The target was formate dehydrogenase from an Actinomycetota bacterium, possibly a single domain of it.

Target sequence: MMFWQGFDVDVNVLIMMIQQIEKNVPNHGDVAEKIAGHIESFWAPAMRTQLYNYVSTHRSEFGFEIQQAIDLLHAKAKA

Starting antibody Fv, numbered sequentially along each chain: VH: EVQLQESGTELVKPGASVKISCKASGYLSIFDFMHWVKQRPEQGLEWIGYIVPVFGYAKYNEKFKVKATLTADQSSSTAYMQLNSLTSEDSAVYFCKRVTYSFKAFEYWGQGTTLTVSS VL: DIELTQSPSSLSASLGGKVTITCKASQDINDVLGWYQHKPGKGPRLLIHYASNLQPGIPSRFRGSGSGRDYSFSISNLEGGDIATYYCLQQRPGSTFGGGTKLEIK

A model of the two together, with the target as the first chain:
């Protein structure tokens, strides 16, 4: 099956996804990096863009680890 | 091999309710959306809604928001659609569709469940 | 709301021949369109996604093209197994289906 491109999912689903990832990541001092790595490895590019845009305009709704993970992903995409 | 197995054909009376099932082979992840589609010859195919089984989160076409209720049992990899207050307009074939919205996207359809509402 | 107008509603063609089905959207859908095959007693089968991308395992005699609002789907070298109804579909959650095209082969 081919990868779906160019469509939106409900942002509430994306929020639930990232919160589930954060909940399941062991806290060994690298939580943000592990969250960023999971998104980079498994999320469709459109979903990553949609999440980044939402978190960037709603940062106070997210904890530090998610904010840092999004910043890490953005820094890698800039390169 | 069968990727999605729907429940069998249903013959029901007006005013009753029915619950149609759709069992996926294998594990459902956070990326899996179970969609439901209604088929009638005169109306074509209509999207009813989806559920994300891991989260129990459902989204509906407004036309079906009162008629249909989507649920799931993540432990059995099964999605359900309940249709209420059945009328002849609900007689149709109902498909479930599994779409995985991740980097390795997949789409699979069930075989369809024929619902006949007869007086 | 986006409407898809699929034509023709039915076709009859010969083995080895070629048919073409069109799908016109009420507004630009940026190639987010799939083509499906549906046979009685089976679920729909995705043949082409994103207007022109052939699904793995689908023979190259199935083709999709178009952009913007206007999309086409063709089948070459028709076989008896191609008897089915074909649909275009906007590939988004909450999407709209075309009216379908029933293909018969003589």
């Amino acid at each position: 099956m081919m990868f779906w491109q160019g469509f939106d999912v409900d942002v509430n689903v994306l929020i639930m996804m990232i919160q589930q990832i954060e909940k399941n990541v062991p806290n060994h001092g690298d939580v943000a990096e592990k969250i960023a790595g999971h998104i980079e490895s498994f999320w469709a590019p459109a979903m990553r863009t949609q999440l980044y845009n939402y978190v960037s305009t709603h940062r106070s709704e997210f904890g530090f680890e998610i904010q840092q993970a999004i910043d890490l992903l953005h820094a890698k995409a800039k390169a | 091999e069968v990727q999605l197995q729907e429940s069998g054909t249903e013959l029901v009376k007006p005013g009753a309710s029915v619950k149609i099932s759709c069992k996926a082979s294998g594990y459902l992840s956070i990326f899996d959306f179970m969609h439901w589609v209604k088929q009638r010859p005169e109306q074509g195919l209509e999207w009813i809604g989806y559920i994300v089984p891991v989260f129990g989160y459902a989204k509906y076409n407004e036309k079906f928001k009162v008629k249909a209720t989507l649920t799931a049992d993540q432990s059995s990899s099964t999605a359900y659609m309940q249709l209420n207050s059945l009328t002849s307009e609900d007689s149709a074939v109902y498909f479930c569709k599994r779409v995985t919205y991740s980097f390795k996207a997949f789409e699979y359809w069930g075989q369809g469940t024929t619902l006949t509402v007869s007086s | 709301d986006i409407e898809l107008t699929q034509s023709p509603s039915s076709l009859s063609a010969s083995l080895g021949g070629k048919v073409t089905i069109t799908c016109k959207a009420s507004q630009d859908i940026n190639d987010v369109l799939g083509w499906y095959q549906h046979k009685p007693g089976k679920g729909p089968r995705l043949l082409i996604h994103y207007a022109s991308n052939l699904q793995p395992g689908i023979p190259s005699r199935f083709r999709g093209s178009g952009s913007g609002r206007d999309y086409s789907f063709s089948i070459s070298n028709l076989e008896g197994g191609d008897i089915a109804t074909y649909y275009c579909l906007q590939q988004r959650p909450g999407s709209t289906f075309g009216g379908g095209t029933k293909l018969e082969i003589k």

All structures and binding effects here were computational predictions, with no experimental measurement behind them.

The first trial combined VH p.Phe55Leu and p.Tyr57Gly. VH Phe55 lay against Met16, Met17 and Gln20 of a target helix, while VH Tyr57 covered target Asn12, Val13 and Met16 and hydrogen-bonded to Asp10. The pair was predicted to impair binding severely, and the starting design remained the running best. No reliable complex emerged, perhaps because so much nonpolar surface had been taken from CDR-H2.

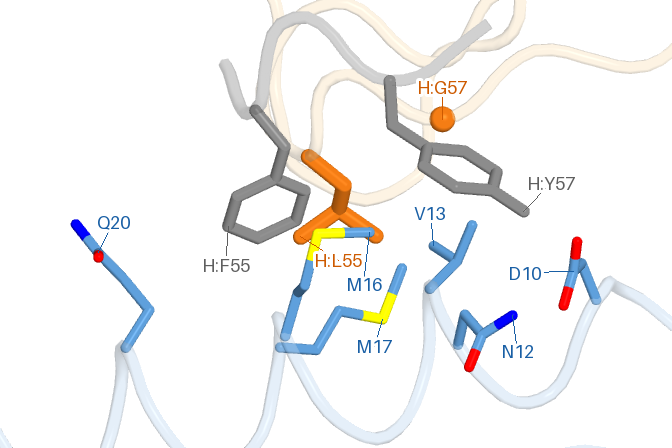
VH p.Phe55Leu and p.Tyr57Gly laid onto the earlier pose near target Asp10, Val13, Met16 and Met17, with old side chains gray, new ones orange and target residues blue. In every panel, a dashed line is a polar contact in that particular model; the text goes by what most predictions agree on, which may be fewer bonds.

Trial 2 paired VH p.Phe55Trp, at the same helix contact, with VH p.Tyr108Trp, at a position with no consistent target partner. These changes were expected to hurt badly and were dropped. The binding mode became uncertain. A bulky indole may have fitted poorly against the target methionines, although the second change could also have contributed.

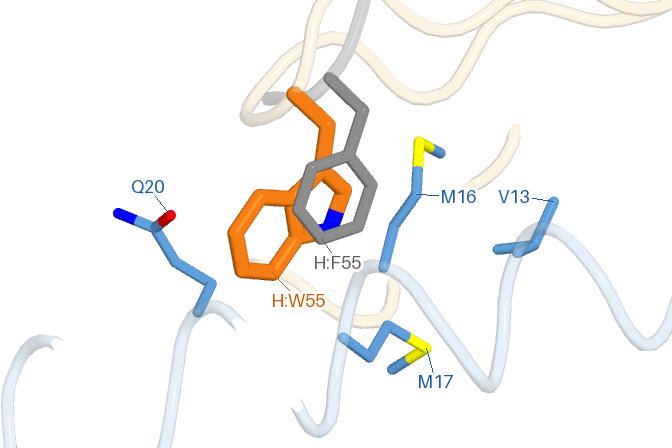
VH p.Phe55Trp beside target Val13, Met16, Met17 and Gln20.

Trial 3 introduced VH p.Tyr50Asn, p.Thr100Val, p.Tyr101Val and p.Ser102Leu. VH Tyr101 rested on target Phe7 and Val9. VH Tyr50 grazed target Asp10 and Val13, VH Ser102 grazed target Phe42 and Ala44, and VH Thr100 made no lasting contact. Predicted to be very harmful, the set was discarded. It gave no dependable pose, and the loss of two aromatic rings was only one possible cause.

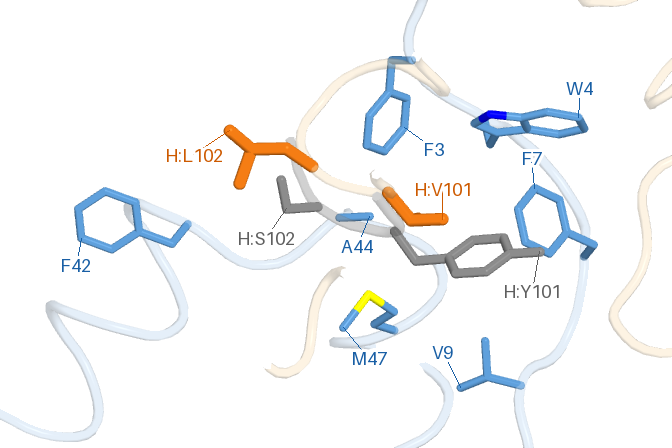
VH p.Tyr101Val and p.Ser102Leu laid onto the earlier pose near target Phe7, Val9, Phe42 and Ala44.

In trial 4, VH p.Phe103Thr accompanied VL p.Pro93Lys. VH Phe103 leaned on target Phe42 and shared a main-chain hydrogen bond with it, while VL Pro93 only brushed target Phe7 and Asp8. The changes were predicted to improve binding, and this design became the running best. VH Thr103 kept the Phe42 interactions and added a hydrogen bond to the backbone of target Ser41, whereas VL Lys93 had no stable partner. Elsewhere, VH Lys59 reached target Asp10, VH Glu107 hydrogen-bonded to target Trp4, and VL Gln91 met target Phe7. A small hydroxyl-bearing side chain plausibly suited the exposed backbone, though neither change was tested alone.

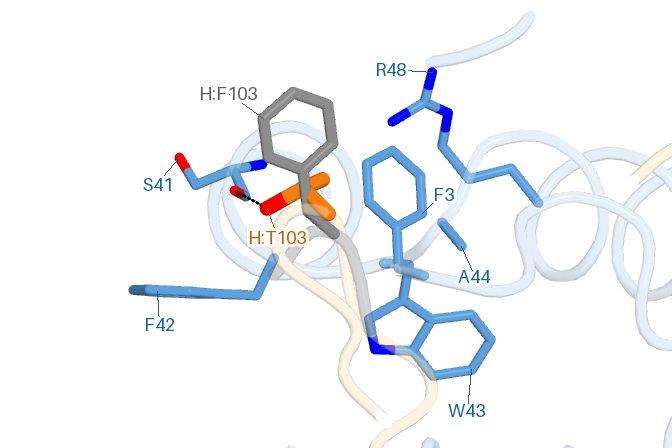
VH p.Phe103Thr beside target Ser41, Phe42 and Trp43.

Trial 5 made VH p.Thr103Arg and VL p.Arg92Tyr, replacing the threonine at target Ser41 and Phe42 and an arginine that formed a salt bridge with target Asp8. The pair was predicted to be harmless but offered no clear gain, so the running best stood. VH Arg103 kept the main-chain bond to Phe42 and found the backbone of target Glu40, at the price of nearing the like-charged target Arg48. VL Tyr92 lost hold of Asp8. Gains and losses may have cancelled, or these side chains may have mattered little.

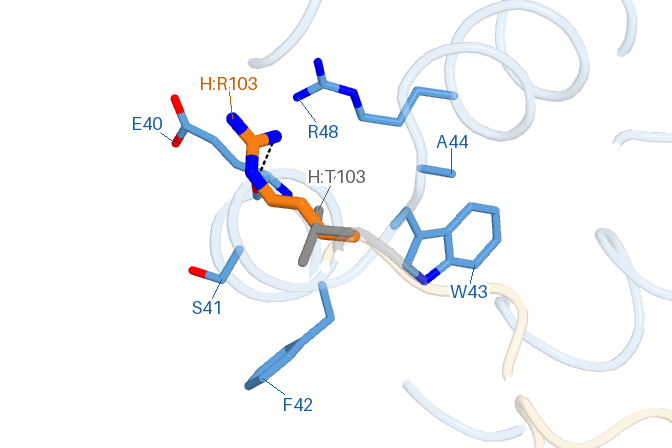
VH p.Thr103Arg near target Glu40, Phe42 and Arg48.

Trial 6 joined VH p.Phe33Leu with p.Ser102Tyr. VH Phe33 spanned target Val9, Val13 and Met17, and VH Ser102 sat at the margin of target Phe42 and Ala44. Binding was predicted to be greatly impaired, and neither change was kept. The complex could not be placed with confidence. Leucine may have underfilled the hydrophobic patch, or tyrosine may have crowded CDR-H3.

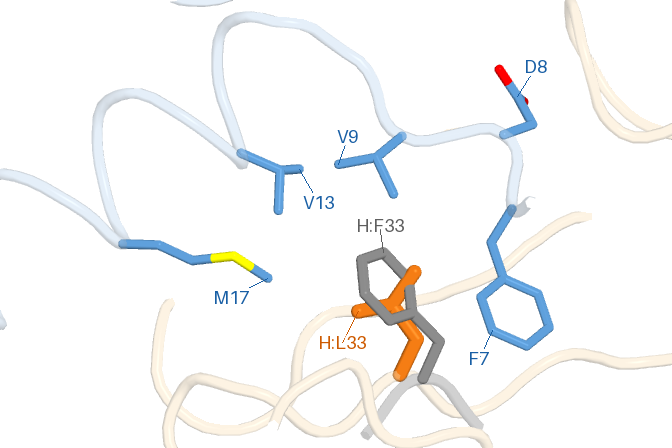
VH p.Phe33Leu among target Phe7, Val9, Val13 and Met17.

Trial 7 brought together VH p.Phe31Ile and p.Phe106Ile with VL p.Val32Leu and p.Gln91Ile. VH Phe31 nestled against target Phe42, Trp43 and Met47, and VH Phe106 skimmed target Phe3. VL Val32 met target Gly6, while VL Gln91 touched target Trp4 and Phe7 and made a main-chain bond with Asp8. The combination was expected to hurt and was set aside. In a shifted pose, VH Ile31 reached only target Met17 and VH Ile106 had no regular partner. VL Leu32 met target Trp4 and Phe7, and VL Ile91 touched Trp4 and Asp8 without the main-chain bond. New contacts from VH Tyr101 apparently failed to offset the losses, which included a salt bridge between VH Lys59 and target Asp10.

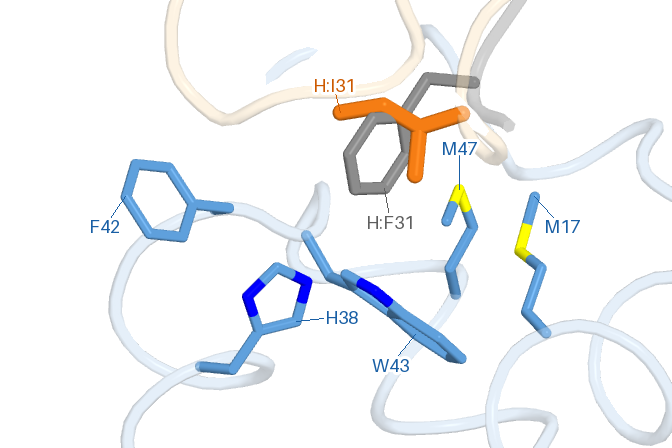
VH p.Phe31Ile near target Met17, Phe42, Trp43 and Met47.

Trial 8 comprised VH p.Ile30Phe, p.Tyr101Leu, p.Ser102Asp and p.Lys104Pro. VH Ile30 touched target Met17, and VH Tyr101 lay on target Trp4 and Phe7. VH Ser102 was peripheral, and VH Lys104 made no persistent contact. Together they were predicted to be helpful, and all four entered the running best.

The binder settled into a different pose. VH Phe30 stretched along target Met17, Gln20 and Ile21. VH Leu101 lodged among target Gln5, Met17, Trp43 and Met47, with a backbone hydrogen bond to His38, while VH Asp102 and Pro104 made only glancing contacts. VH Phe31 moved away from target Phe42, Trp43 and Met47 toward Ile21 and His38, and VH Tyr50 gained target Phe7. Fuller coverage of the nonpolar surface probably helped, but no single change could be credited.

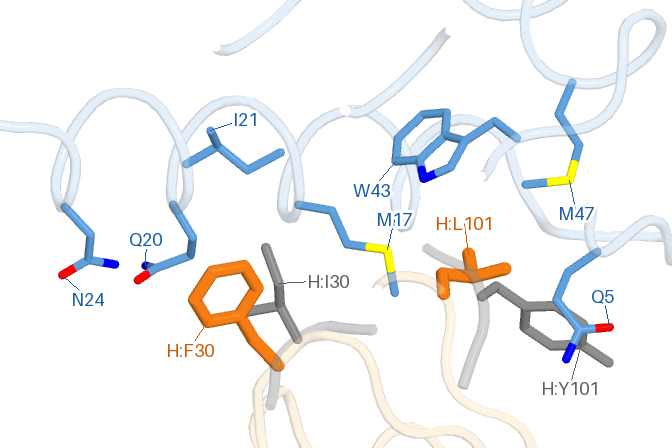
VH p.Tyr101Leu and p.Ile30Phe near target Met17, Ile21, Trp43 and Met47, with the old binder laid onto the new pose.

Trial 9 tested VH p.Phe30Leu, at the ring covering target Met17, Gln20 and Ile21, with VH p.Val52Leu, at a contact with target Val13. They were predicted to impair binding sharply and were rejected. VH Leu30 no longer reached Ile21, and VH Leu52 still met only Val13. Despite new contacts with target Phe42 and Trp4, VH His35 lost target Phe7 and VH Tyr50 lost its hydrogen bond to the target Asp10 backbone. Shortening one helix contact while enlarging another may have unsettled the fit.

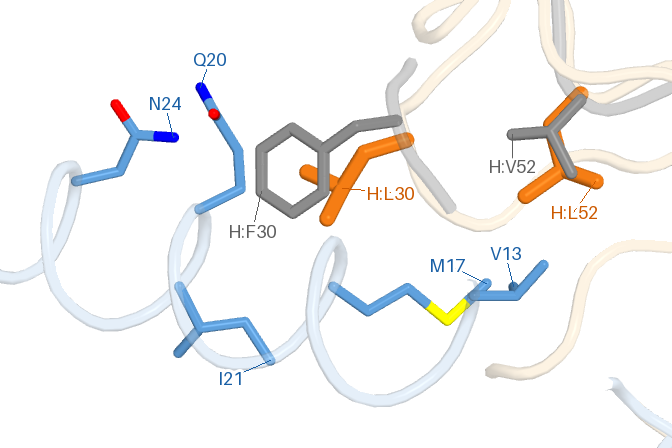
VH p.Phe30Leu and p.Val52Leu near target Val13, Met17, Gln20 and Ile21.

Trial 10 combined VH p.Tyr50Asp, p.Val52Arg and p.Phe55Gly with VL p.Val32Ala. VH Tyr50 held target Phe7 and the Asp10 backbone, VH Val52 and Phe55 covered the target helix from Val13 to Gln20, and VL Val32 lightly met target Gly6. The set was expected to hurt greatly and went no further. No credible pose remained, consistent with the cost of putting charges against nonpolar groups and removing a ring.

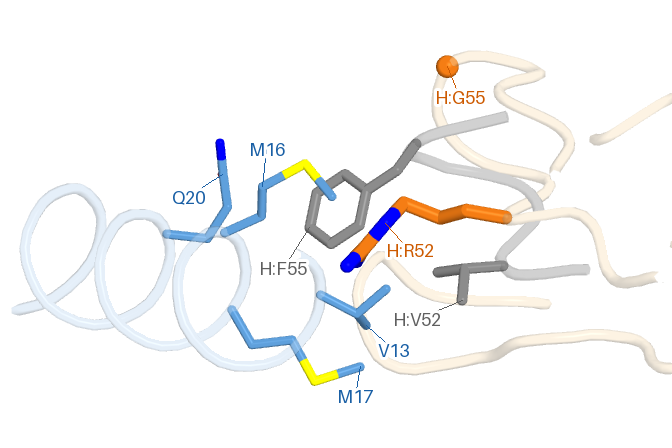
VH p.Phe55Gly and p.Val52Arg laid onto the earlier pose near target Val13, Met16, Met17 and Gln20.

Trial 11 made VH p.Phe33Ile and VL p.Gln91Trp. VH Phe33 now bridged target Phe7, Val9, Val13 and Met17, while VL Gln91 contacted target Phe7 and the Asp8 backbone. The pair was predicted to be harmful, leaving the running best unchanged. VH Ile33 kept Phe7 and Met17 but missed both valines, suggesting that the patch needed a broad ring. VL Trp91 touched target Gly6 and Phe7 without the Asp8 bond. VH Tyr50 also lost Phe7, and VH Lys59 its salt bridge to target Asp10.

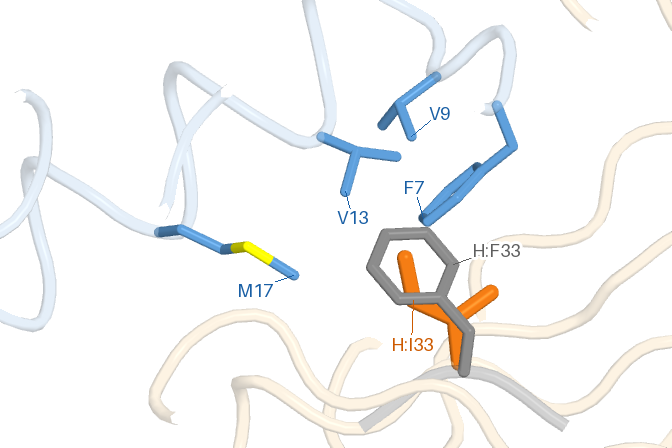
VH p.Phe33Ile among target Phe7, Val9, Val13 and Met17.

In trial 12, VH p.Phe31Leu came with p.Tyr57Val. VH Phe31 lay against target Ile21 and His38, and VH Tyr57 covered target Val13 and Met16 and hydrogen-bonded to Asp10. These changes were expected to help, and both joined the running best. VH Leu31 turned to target Met17, as did VH Val52, while VH Val57 retained Val13 and Met16 without the hydrogen bond. VH Phe55 lost target Gln20, and VH Leu101 lost Met17. Smaller side chains may have seated the helix more comfortably, but the contacts did not clearly explain the gain.

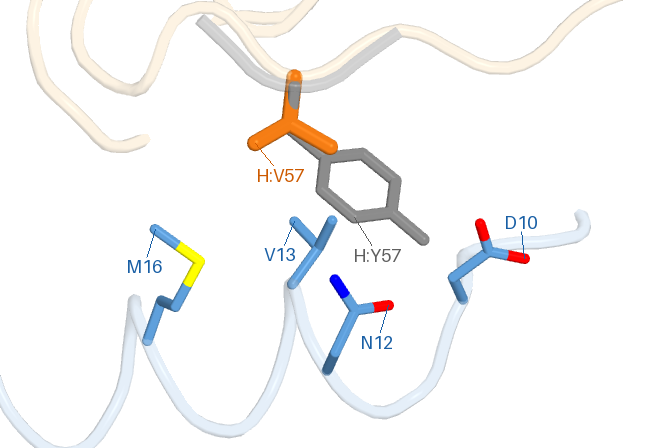
VH p.Tyr57Val beside target Asp10, Asn12, Val13 and Met16.

Trial 13 paired VH p.Phe33Leu, at the ring spanning the patch from target Phe7 to Met17, with VH p.Leu101Asn, at the leucine beside target Gln5, Trp43 and Met47. A large impairment of binding was predicted, and the pair was abandoned. There was no trustworthy pose. A polar amide was probably a poor match for Trp43 and Met47, though VH Leu33 had also appeared in an earlier setback.

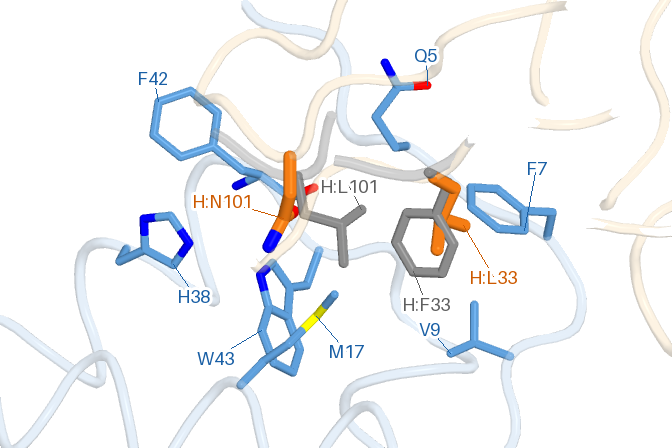
VH p.Leu101Asn and p.Phe33Leu laid onto the earlier pose near target Phe7, Val9, Met17 and Trp43.

Trial 14 introduced VH p.Leu101Gly, at that same leucine, and VL p.Leu54Tyr, at a residue with no steady partner on the target. Predicted to be strongly harmful, they were not retained. The pose moved, VH Gly101 merely grazed target Trp4, His38 and Phe42, and VL Tyr54 remained unengaged. VH Ala105 lost its main-chain bond to target Phe3, VH Val52 left target Met17, and VL Tyr50 left target Trp4. The leucine had probably anchored CDR-H3.

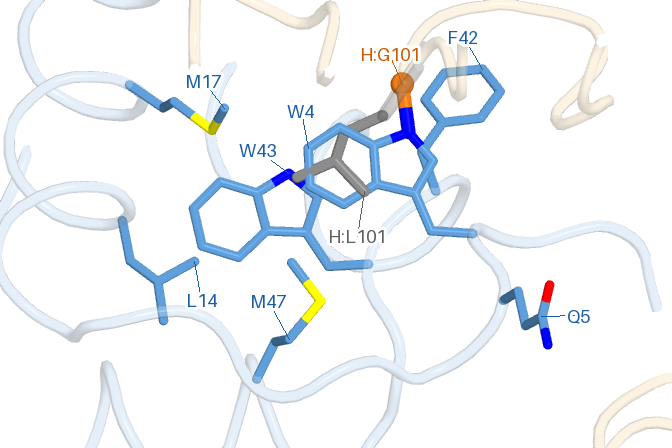
VH p.Leu101Gly near target Gln5, Phe42, Trp43 and Met47.

Trial 15 combined VH p.Tyr50Lys and p.Ala105Tyr. VH Tyr50 engaged target Phe7 and the Asp10 backbone, and VH Ala105 lay against target Phe3, bonded main chain to main chain. The changes were expected to hurt considerably and were dropped. No convincing complex formed in the prediction. Lysine may have been unable to replace the ring despite the nearby target aspartates, or tyrosine may have obstructed the backbone pairing.

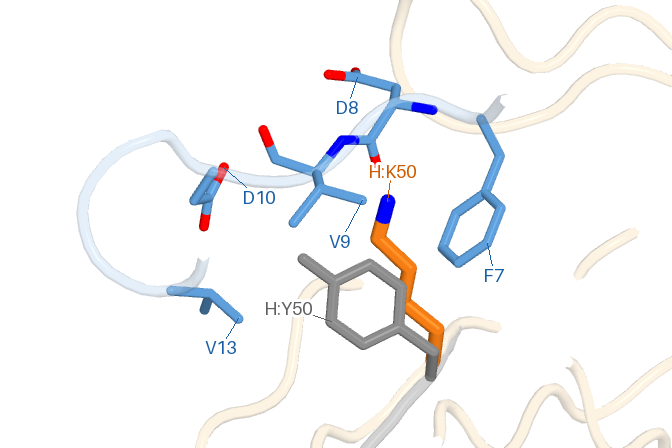
VH p.Tyr50Lys laid onto the earlier pose near target Phe7, Asp8 and Asp10.

Trial 16 made VH p.Val57Gly and p.Leu101Trp, altering the contact with target Val13 and Met16 and the one with target Gln5, Trp43 and Met47. They were predicted to impair binding heavily, so the running best held. The pose was again unresolved. Glycine may have left the helix uncovered, while tryptophan may have overfilled the space that leucine occupied.

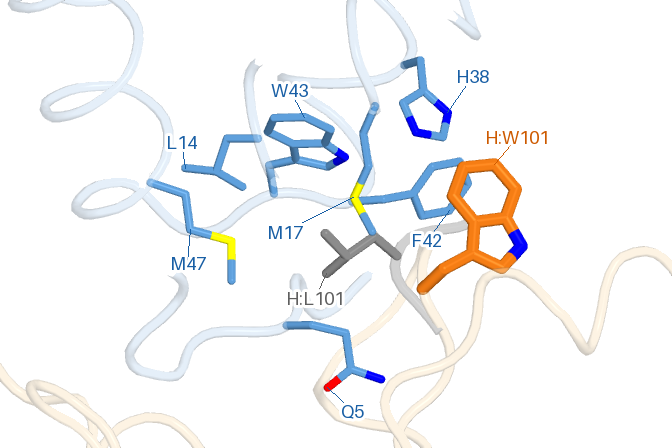
VH p.Val57Gly's companion change, p.Leu101Trp, laid onto the earlier pose near target Gln5, Trp43 and Met47.

Trial 17 joined VH p.Phe55Met with VL p.Gln91Ser. VH Phe55 rested on target Met16 and Met17, and VL Gln91 met target Phe7 and the Asp8 backbone. The pair was predicted to be very harmful and was rejected. VH Met55 kept both methionine contacts, but VL Ser91 scarcely reached Phe7 and lost the Asp8 bond, and VH Ala105 lost its bond to target Phe3. A looser grip on the target's N-terminal loop was a likely cause, though flexible methionine may also have fitted less well than the ring.

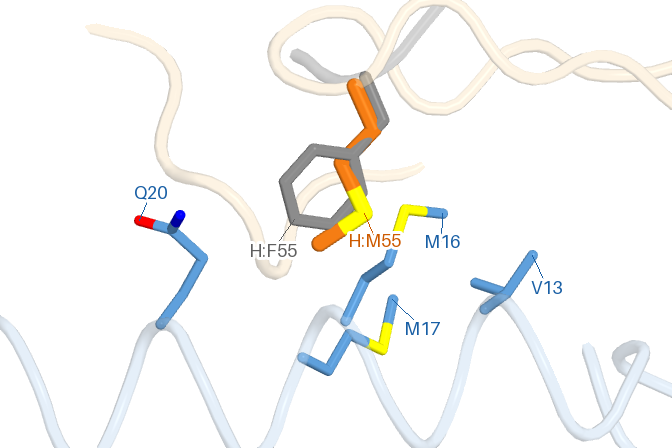
VH p.Phe55Met beside target Val13, Met16, Met17 and Gln20.

The best design overall came from trial 12. It carried VH p.Ile30Phe, p.Phe31Leu, p.Tyr57Val, p.Tyr101Leu, p.Ser102Asp, p.Phe103Thr and p.Lys104Pro, with VL p.Pro93Lys. These changes were predicted to improve binding greatly over the start, and the interface was modelled with confidence.

Final sequence: VH: EVQLQESGTELVKPGASVKISCKASGYLSFLDFMHWVKQRPEQGLEWIGYIVPVFGVAKYNEKFKVKATLTADQSSSTAYMQLNSLTSEDSAVYFCKRVTLDTPAFEYWGQGTTLTVSS VL: DIELTQSPSSLSASLGGKVTITCKASQDINDVLGWYQHKPGKGPRLLIHYASNLQPGIPSRFRGSGSGRDYSFSISNLEGGDIATYYCLQQRKGSTFGGGTKLEIK

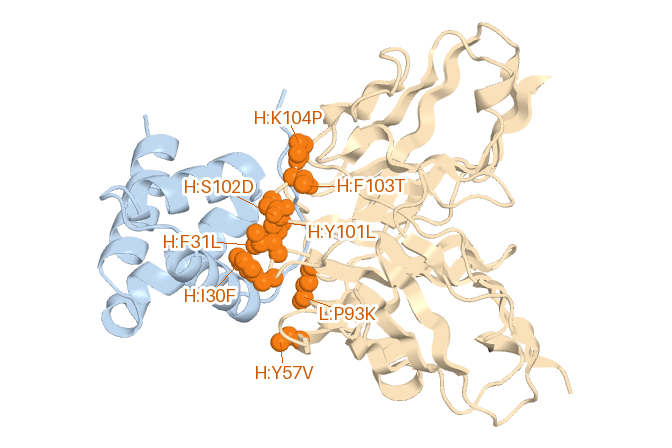
The whole final complex, with the target pale blue, the binder pale orange and side chains that differ from the start as orange spheres.

For this target, the predictions favored close hydrophobic coverage of the helix bearing Val13, Met16, Met17 and Ile21. That meant phenylalanine at VH 30, 33 and 55, with aliphatic residues between them: VH Leu31, Val52 and Val57. Beside target Trp43 and Met47, they favored a medium-sized nonpolar side chain, leucine, at VH 101. The target's N-terminal loop called for both shape and polar pairing. VH Phe33, His35, Tyr50 and Val99 and VL Gln91 surrounded its Phe7, and VL Tyr50 covered its Trp4. VH Lys59 paired with its Asp8 and Asp10, while VH Ala105 and Phe106 and VL Gln91 and Gly94 supplied backbone hydrogen bonds.

The predictions disfavored designs that replaced VH Phe33, Tyr50 or Phe55 or VL Gln91, put glycine at VH 57, enlarged VH Val52, or made VH Leu101 tiny, polar or bulky. Since every trial combined changes, these preferences were inferences from recurring patterns. Overall, the predictions favored side chains sized to each nonpolar patch, with the backbone bonds to the target's loop left intact.